# Side-chain swaps in an antibody Fv against a DUF2442 protein

The target is a bacterial DUF2442 domain-containing protein.

Target sequence: MPKPIAVKPLADFRIWLRYDDGVEGEVDLSDLVGRGVFQAWDDSDVFAAVRLGSHGAVEWGSEIDLCPDALYLRLTGKAPEDLFPTLKSIPADA

Starting Fv, numbered sequentially along each chain: VH: QVQLVQSGAEVKKPGASVKVSCKASGYTFTSYYINWVRQAPRQGLEWMGMILPKNGVTRYAQKFKDRVTMTRDTSTSTVYMELSSLRSEDTAVYYCARRNSFGRGDKGFDYWGQGTLVTVSS VL: DIVMTQTPLSLSVTPGQPASISCRSSESLDDEFIKGNLYWYLHKPGQPPQLLIYLVSNRASGVPDRFSGSGSGTDFTLKISRVEAEDVGVYYCMQDFDQPRTFGGGTKVEIK

Backbone model:
Amino acid sequence: MPKPIAVKPLADFRIWLRYDDGVEGEVDLSDLVGRGVFQAWDDSDVFAAVRLGSHGAVEWGSEIDLCPDALYLRLTGKAPEDLFPTLKSIPADA
Amino acid sequence: QVQLVQSGAEVKKPGASVKVSCKASGYTFTSYYINWVRQAPRQGLEWMGMILPKNGVTRYAQKFKDRVTMTRDTSTSTVYMELSSLRSEDTAVYYCARRNSFGRGDKGFDYWGQGTLVTVSS
Amino acid sequence: DIVMTQTPLSLSVTPGQPASISCRSSESLDDEFIKGNLYWYLHKPGQPPQLLIYLVSNRASGVPDRFSGSGSGTDFTLKISRVEAEDVGVYYCMQDFDQPRTFGGGTKVEIK
């Protein structure tokens, strides 16, 4: 399973990610803005504070995190079947 | 104690505007959204929009986008909702409601103002 | 807009009996990053609405444990294990999955 090793905030609700398999690039998260807990991103200081958590989650503070496998699929355009033959692409916690 | 206190009832004619205030106390005003929800007589609850007082960012329901303006005054910890071009169907009780924005997690609209009756009559 | 449909429109319940309220959304409220964005509010006569349940199943502060929420996808339920006189009012589900936030049409609960 590829794991994220770096993250940076970018303009326009995008983030840059690098994974331990060498995959890296930009992920557009603008479709989440204003939805549910992602309302917190209306504060640009919150969005800018993105970091990797102790479990490899991509986090904004203690209450917002995104599954790194879901971000990998979005980054690469792959389907869950392409990455996880056992279909464990969606963690229960998010 | 978290408290949201709204301005008093208003009677308006069609075509006029109304500006309802919502004064917050008992918490860090700039850290929480204020949402506006209304209820017309014998109708359900309807979300109108929200404002983040820290930076003034607003989001409005499409239905109200052209007629509603939400502003804040951080020096008085007050949010304002102005609805213009009033129609009889805008007769409703208007509520402000606090929304946790970050930190302790989003728990929906946890504190509500007492409501402001706006009556639009011809 | 996501349409939230509540059933029944009203309940008349003998005190101490259970009640169950269904809320169905026109679209799934779960996707790759957003899950369980369903809330329940109670609007008692003469009072502002109050939050009962957040994120499908979490009781708000001060809400008795006789209230419970459940569901996923498009189908959600609020249950009251034993209805009391103080529970009278109109119950609303709300989705926060997408803008605009939308409420169900409400379910009026009365004591018979």
């Amino acid at each position: 399973m590829p794991k994220p090793i770096a993250v940076k905030p970018l303009a326009d609700f995008r983030i840059w990610l690098r994974y331990d398999d060498g995959v890296e690039g930009e992920v557009d998260l603008s479709d989440l803005v204003g939805r549910g807990v992602f309302q917190a991103w209306d504060d640009s200081d919150v969005f800018a504070a993105v970091r990797l958590g102790s479990h490899g989650a991509v986090e904004w503070g203690s209450e917002i995190d995104l599954c790194p496998d879901a971000l990998y699929l979005r980054l690469t355009g792959k389907a869950p079947e392409d990455l996880f033959p056992t279909l464990k692409s969606i963690p229960a916690d998010a | 104690q978290v408290q949201l206190v709204q301005s008093g009832a208003e009677v308006k004619k069609p075509g006029a505007s109304v500006k309802v205030s919502c004064k917050a106390s008992g918490y860090t005003f700039t850290s929480y959204y204020i949402n506006w929800v209304r209820q017309a007589p014998r109708q359900g609850l309807e979300w109108m929009g929200m404002i983040l007082p820290k930076n003034g960012v607003t989001r409005y329901a499409q239905k109200f986008k052209d007629r509603v303006t939400m502003t804040r005054d951080t020096s008085t910890s007050t949010v304002y909702m102005e609805l213009s071009s009033l129609r009889s169907e805008d007769t409703a009780v208007y509520y402000c409601a606090r929304r946790n924005s970050f930190g302790r997690g989003d728990k929906g609209f946890d504190y509500w103002g007492q409501g402001t009756l706006v009556t639009v009559s011809s | 807009d996501i349409v939230m449909t509540q059933t029944p429109l009203s309940l008349s319940v003998t005190p101490g009996q259970p009640a169950s309220i269904s809320c169905r959304s026109s679209e799934s409220l779960d996707d790759e990053f957003i899950k369980g964005n369903l809330y329940w509010y109670l609007h008692k006569p003469g009072q502002p609405p109050q939050l009962l349940i957040y994120l499908v199943s979490n009781r708000a502060s001060g809400v008795p444990d006789r209230f419970s929420g459940s569901g996923s996808g498009t189908d959600f339920t609020l249950k009251i294990s034993r209805v009391e006189a103080e529970d009278v009012g109109v119950y609303y589900c709300m989705q926060d999955f997408d803008q605009p936030r939308t409420f169900g049409g409400g379910t009026k609960v009365e004591i018979k």

All structures and outcomes here are computed predictions, with nothing measured at the bench.

## 1. Light D31W/F97E

Both original residues engage target Arg35: light Asp31 forms a salt bridge, while light Phe97 lies against it and adds a backbone hydrogen bond. The double swap is predicted to be harmful.

No reliable pose emerges, so the new contacts are unknown. Losing the charge pair or the aromatic cover around the arginine could each be responsible. The starting design remains the parent sequence.

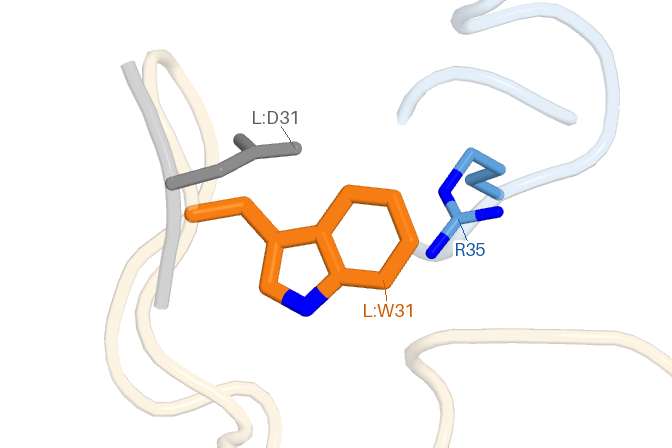
Light D31W beside target Arg35, with the old side chain in gray, the new one in orange and the target in blue. In every panel, a dashed line is a polar contact in that particular model; the discussion ignores those that don't recur across predictions.

## 2. Heavy K54R

Heavy Lys54, in CDR-H2, rests on target Asp43 and forms salt bridges to both Asp43 and Asp45. With arginine, the modelled interaction gets weaker.

The complex cannot be placed with confidence. Since the charge is unchanged, the broader guanidinium group may fit this acidic pair less well than lysine's compact amine. Lysine stays.

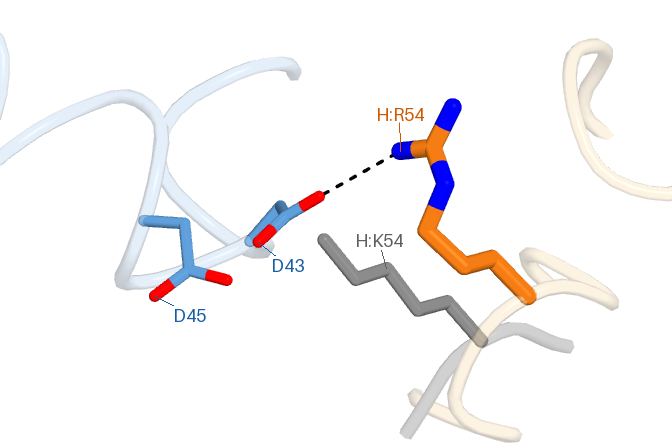
Heavy K54R with target Asp43 and Asp45.

## 3. Light R101L

Light Arg101, in CDR-L3, hydrogen-bonds to target Gln39 and the backbone of target Gly34. Leucine is predicted to be harmless.

It makes no lasting contact, though light Gln99 now leans on Gly34. The arginine's bonds seem dispensable, perhaps because other residues hold the same stretch. With no gain, the swap is not kept.

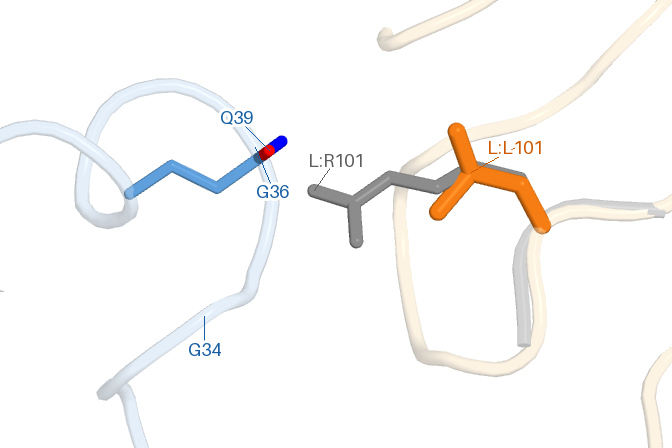
Light R101L near target Gly34, Gly36 and Gln39.

## 4. Heavy Y33F/R59H

Heavy Tyr33 touches and hydrogen-bonds to target Gln39 and Asp42. Heavy Arg59 forms a salt bridge with that same aspartate and lies over target Val33 and Gly34. The result is a predicted loss.

The binding geometry is uncertain. Each swap removes a polar partner of Asp42, a plausible cost, but their shares cannot be separated. Both are dropped.

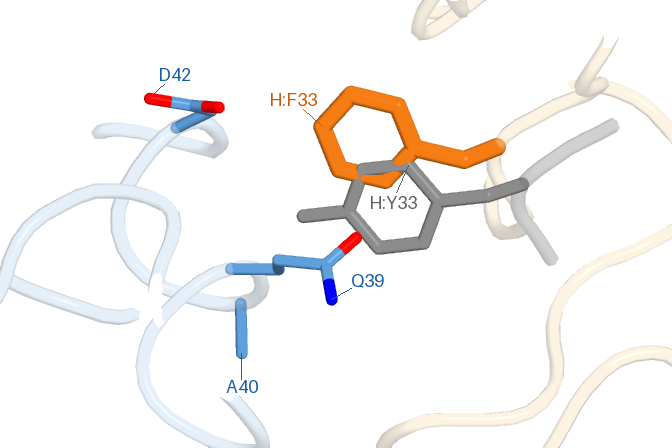
Heavy Y33F with target Gln39, Ala40 and Asp42.

## 5. Heavy R99K/G105S

In CDR-H3, heavy Arg99 only grazes target Gln39, and heavy Gly105 only grazes target Glu63. The predicted effect is neutral.

Ser105 hydrogen-bonds to Glu63 through both backbone and side chain, but light Arg101 loses its bond to target Gly34 and light Ile34 leaves target Leu32. These changes may cancel out, and the parent sequence stands.

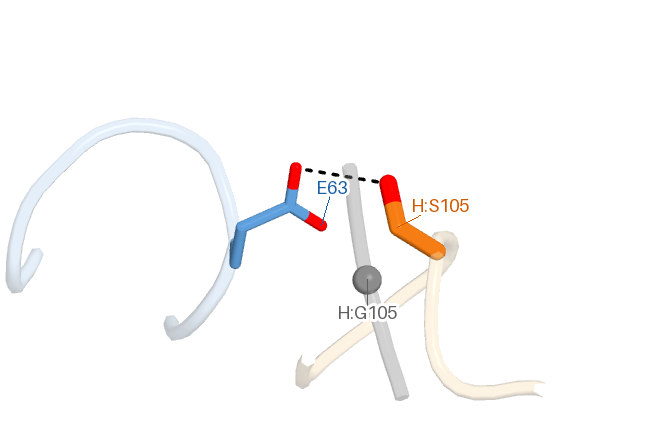
Heavy G105S beside target Glu63.

## 6. Heavy G103Y

Heavy Gly103 uses its backbone to hydrogen-bond to target Ser62. Tyrosine leaves the modelled interaction about as strong as before.

The new residue merely brushes Ser62, while heavy Arg99 picks up a bond to the backbone of target Gly36. The loop apparently accommodates the ring without finding it a pocket. Glycine is retained.

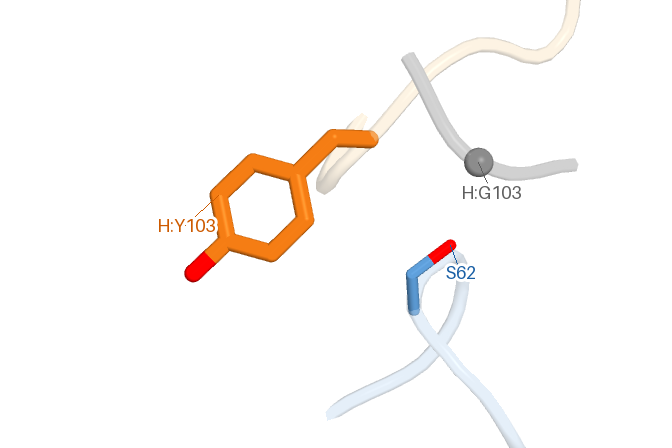
Heavy G103Y near target Ser62, with the old binder laid onto the new pose.

## 7. Heavy K54R / light D98E

This candidate again replaces the lysine bridging target Asp43 and Asp45, and also lengthens light Asp98, a salt-bridge partner of target Arg35. It is predicted to destabilize the complex severely.

There is no trustworthy pose to inspect. K54R alone costs less, which suggests that glutamate adds harm in this pairing, perhaps by misplacing the carboxylate. Neither swap is kept.

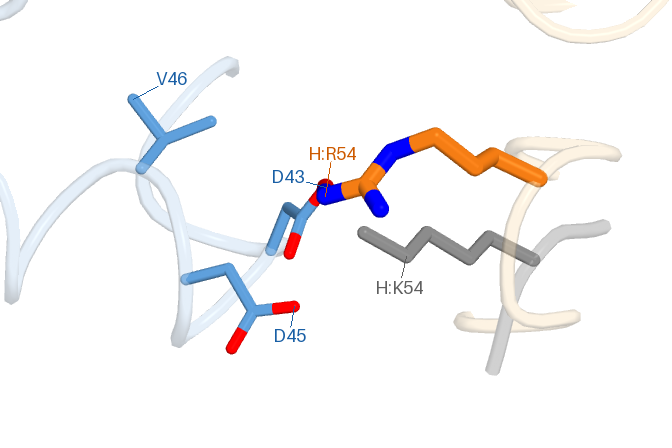
Heavy K54R with target Asp43, Asp45 and Val46.

## 8. Light F97Y

Light Phe97 sits against target Arg35 and bonds to it through the backbone. Adding a hydroxyl makes no appreciable predicted difference.

Tyr97 preserves both contacts and adds a hydrogen bond to Arg35. That bond may do little more than replace one to water. The parent sequence keeps phenylalanine.

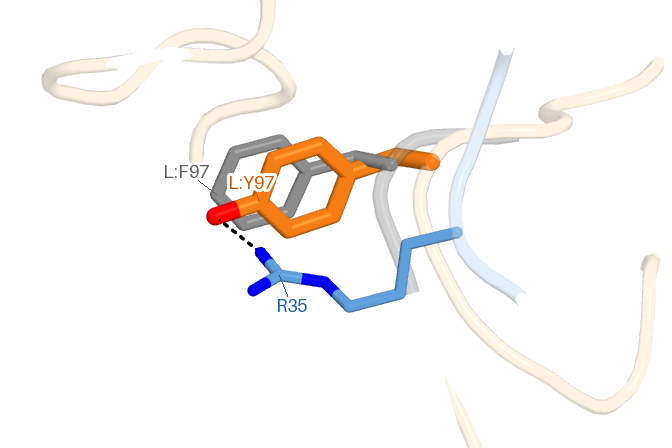
Light F97Y beside target Arg35.

## 9. Heavy Y33Q/F102L

Two aromatics are replaced: heavy Tyr33, which engages target Gln39 and Asp42, and heavy Phe102, which covers target Ala40 and Val46. Together, the swaps give a predicted gain.

Gln33 hydrogen-bonds to Gln39, Leu102 just skims target Glu63, and heavy Arg99 reaches the backbone of target Gly36. Packing is lost, so the contacts alone do not explain the gain. Smaller side chains may let the loops settle better. This candidate becomes the parent sequence.

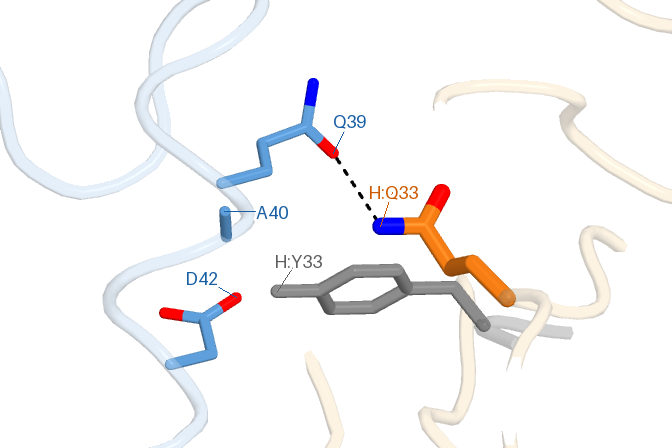
Heavy Y33Q with target Gln39, Ala40 and Asp42.

## 10. Heavy V57K

Heavy Val57, in CDR-H2, presents a nonpolar surface to target Asp42. Lysine is predicted to be helpful.

Lys57 still rests on Asp42 without forming a salt bridge, and heavy Arg104 loses its bridge to target Asp65. The likely benefit is longer-range attraction to the acidic patch of target Asp42, Asp43 and Asp45. The swap is carried forward.

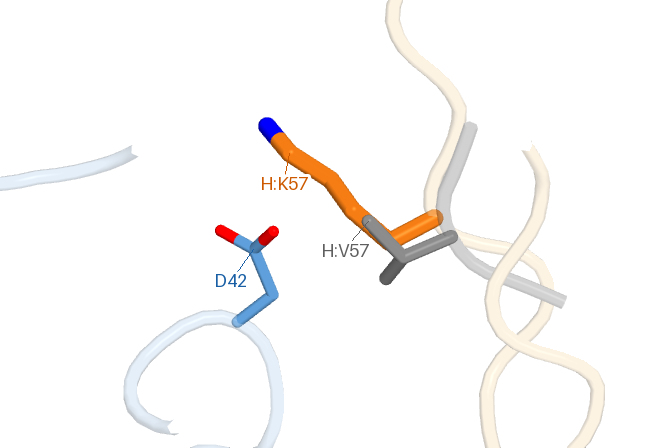
Heavy V57K beside target Asp42.

## 11. Heavy R104D

In the current parent sequence, heavy Arg104 has no persistent contact with the target. Reversing its charge is predicted to be harmless.

Aspartate finds no partner either, which probably explains the indifference. Arginine stays.

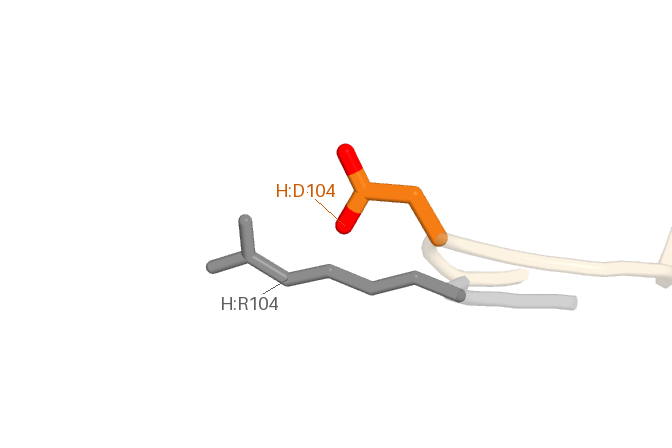
Heavy R104D, with no target residue close enough to be drawn.

## 12. Heavy Q33Y

Heavy Gln33, hydrogen-bonded to target Gln39, reverts to tyrosine while heavy Leu102 and Lys57 remain. The predicted effect is negative.

Tyrosine again contacts Gln39 and bonds to target Asp42, but makes no hydrogen bond to Gln39. This isolates a preference for glutamine in the present background, possibly because a slimmer, flexible amide pairs more easily with Gln39. Gln33 is kept.

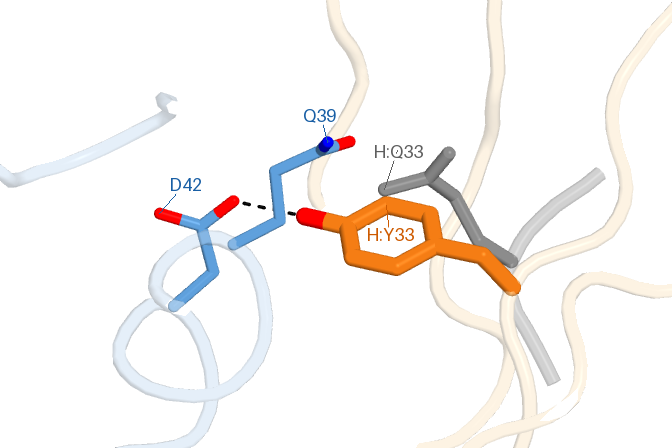
Heavy Q33Y with target Gln39 and Asp42.

## 13. Light D98W/Q99L

Light Asp98 forms a salt bridge with target Arg35, and light Gln99 hydrogen-bonds to the backbone of target Gly34. Making both hydrophobic brings a large predicted loss.

Trp98 and Leu99 touch the same partners without the polar bonds, and light Phe97 no longer lies against Arg35. Nonpolar contact seems a poor substitute on this charged loop, though neither swap is tested alone. The candidate is discarded.

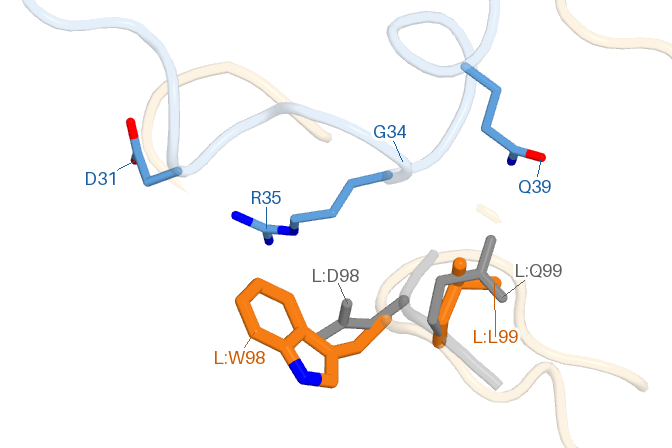
Light D98W/Q99L with target Asp31, Gly34, Arg35 and Gln39.

## 14. Heavy R59D

Heavy Arg59 pairs with the carboxylate of target Asp42. Aspartate here is predicted to destabilize the complex.

Asp59 holds no steady contact. Heavy Lys57 takes over the bridge to Asp42 and heavy Arg104 regains target Asp65, but these apparently cannot offset a charge reversal beside an acidic patch. The parent sequence is unchanged.

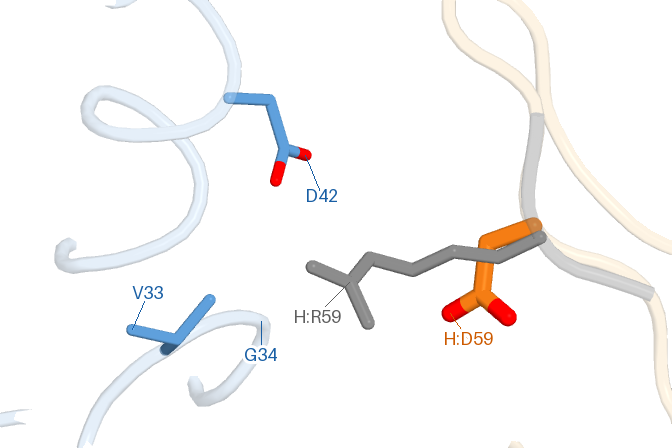
Heavy R59D near target Val33, Gly34 and Asp42.

## 15. Light I34Q/N37R

In CDR-L1, light Ile34 nestles against target Arg35 and Phe38, while light Asn37 lightly touches target Gly36 and Val37. The modelled interaction gets much weaker.

No dependable structure results. Glutamine may spoil a hydrophobic contact, or arginine may crowd the loop and repel Arg35. Both swaps are left behind.

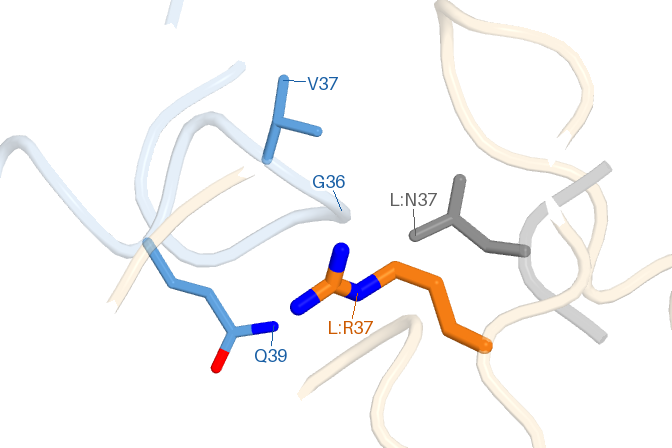
Light N37R near target Gly36, Val37 and Gln39.

## 16. Heavy N55S/R59G

Both original residues hold target Asp42, heavy Asn55 by its backbone and heavy Arg59 by its carboxylate. Shortening them is predicted to be very harmful.

The pose is unresolved. Glycine cannot form the salt bridge and serine may fall short of the backbone, so the grip on Asp42 probably loosens. This candidate is not adopted.

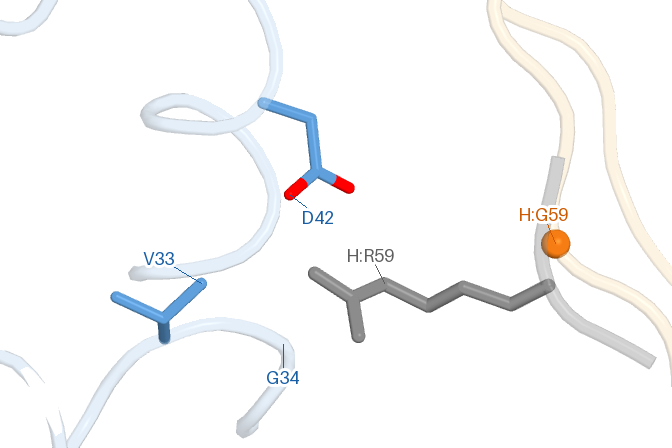
Heavy R59G near target Val33, Gly34 and Asp42.

## 17. Light D96H

Light Asp96, in CDR-L3, shares a backbone-to-backbone hydrogen bond with target Gly36 and also bonds to target Gln39. Histidine is predicted to stabilize the complex.

His96 keeps the backbone bond and trades the other for close contact with Gly36 and Gln39. CDR-H3 changes partners too: heavy Arg99 leaves those residues for a salt bridge with target Glu63, and heavy Arg104 engages target Glu59 and the Gly61 backbone. The ring may fit better, and removing the negative charge may free Arg99. The swap joins the parent sequence.

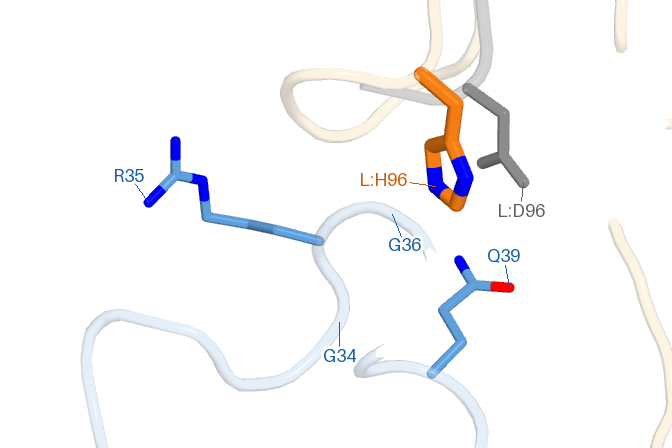
Light D96H with target Gly34, Arg35, Gly36 and Gln39.

## 18. Heavy S101D/G103Q

Heavy Ser101 lies against target Glu63, and heavy Gly103 makes glancing contact with target Ser62 and Glu63. The predicted effect is strongly negative.

Asp101 has no stable partner, Gln103 only skims the surface, and heavy Arg99 and Arg104 lose their bridges to Glu63 and target Glu59. Repulsion between Asp101 and this acidic strand is a reasonable suspect, since position 103 tolerates tyrosine in candidate 6. That background differs, however, so the blame is uncertain. Neither swap is kept.

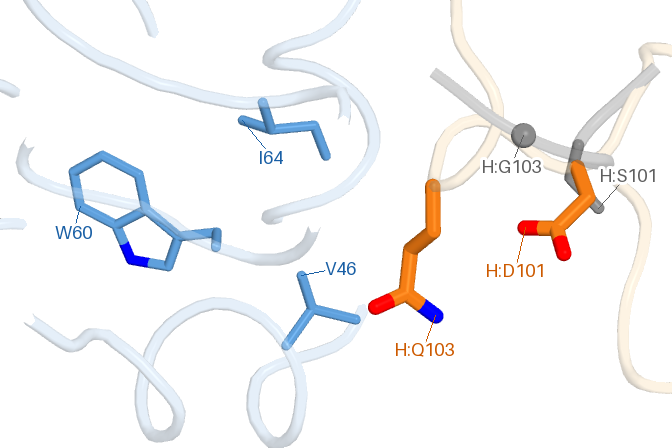
Heavy S101D/G103Q near target Val46, Trp60 and Ile64, with the old binder laid onto the new pose.

## What the predictions favor

The best design is candidate 17, carrying heavy Y33Q/V57K/F102L and light D96H. It shows a large predicted gain over the start, with a confidently modelled interface.

Final sequence: VH: QVQLVQSGAEVKKPGASVKVSCKASGYTFTSYQINWVRQAPRQGLEWMGMILPKNGKTRYAQKFKDRVTMTRDTSTSTVYMELSSLRSEDTAVYYCARRNSLGRGDKGFDYWGQGTLVTVSS VL: DIVMTQTPLSLSVTPGQPASISCRSSESLDDEFIKGNLYWYLHKPGQPPQLLIYLVSNRASGVPDRFSGSGSGTDFTLKISRVEAEDVGVYYCMQHFDQPRTFGGGTKVEIK

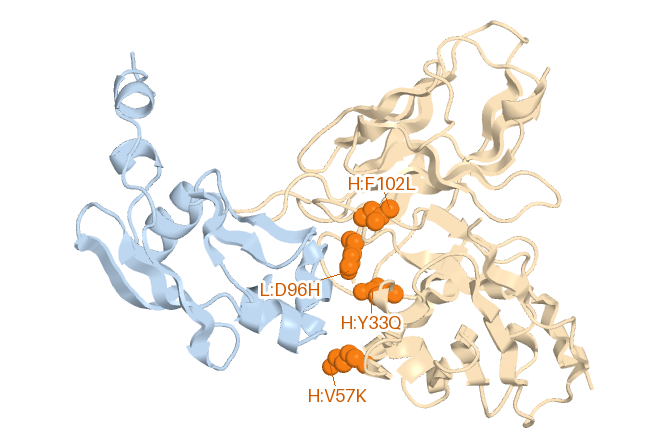
The final complex, with the target in pale blue, the binder in pale orange and side chains that differ from the start as orange spheres.

Around target Gly34 to Gln39, the predictions favor glutamine at heavy 33 and histidine at light 96. Light Asp31 and Asp98 pair with target Arg35, alongside either phenylalanine or tyrosine at light 97. Light Phe33 and Ile34 supply hydrophobic contact around target Phe38, and light Glu32 bridges to target Arg74, though Phe33 and Glu32 are never varied.

Opposite target Asp42, Asp43 and Asp45, they favor a positive CDR-H2: lysine at heavy 54 and 57 and arginine at heavy 59, with heavy Asn55 bonding to the target backbone. Heavy Arg99 and Arg104 meet a second acidic patch at target Glu59, Glu63 and Asp65, although both tolerate swaps in earlier backgrounds.

The changes to avoid, on these predictions, are arginine at heavy 54, an acid at heavy 59 and possibly heavy 101, and combinations that strip partners from target Arg35 or Asp42. Charge and side-chain shape appear to matter together, and an extra hydrogen bond or a larger ring does not by itself bring a predicted gain.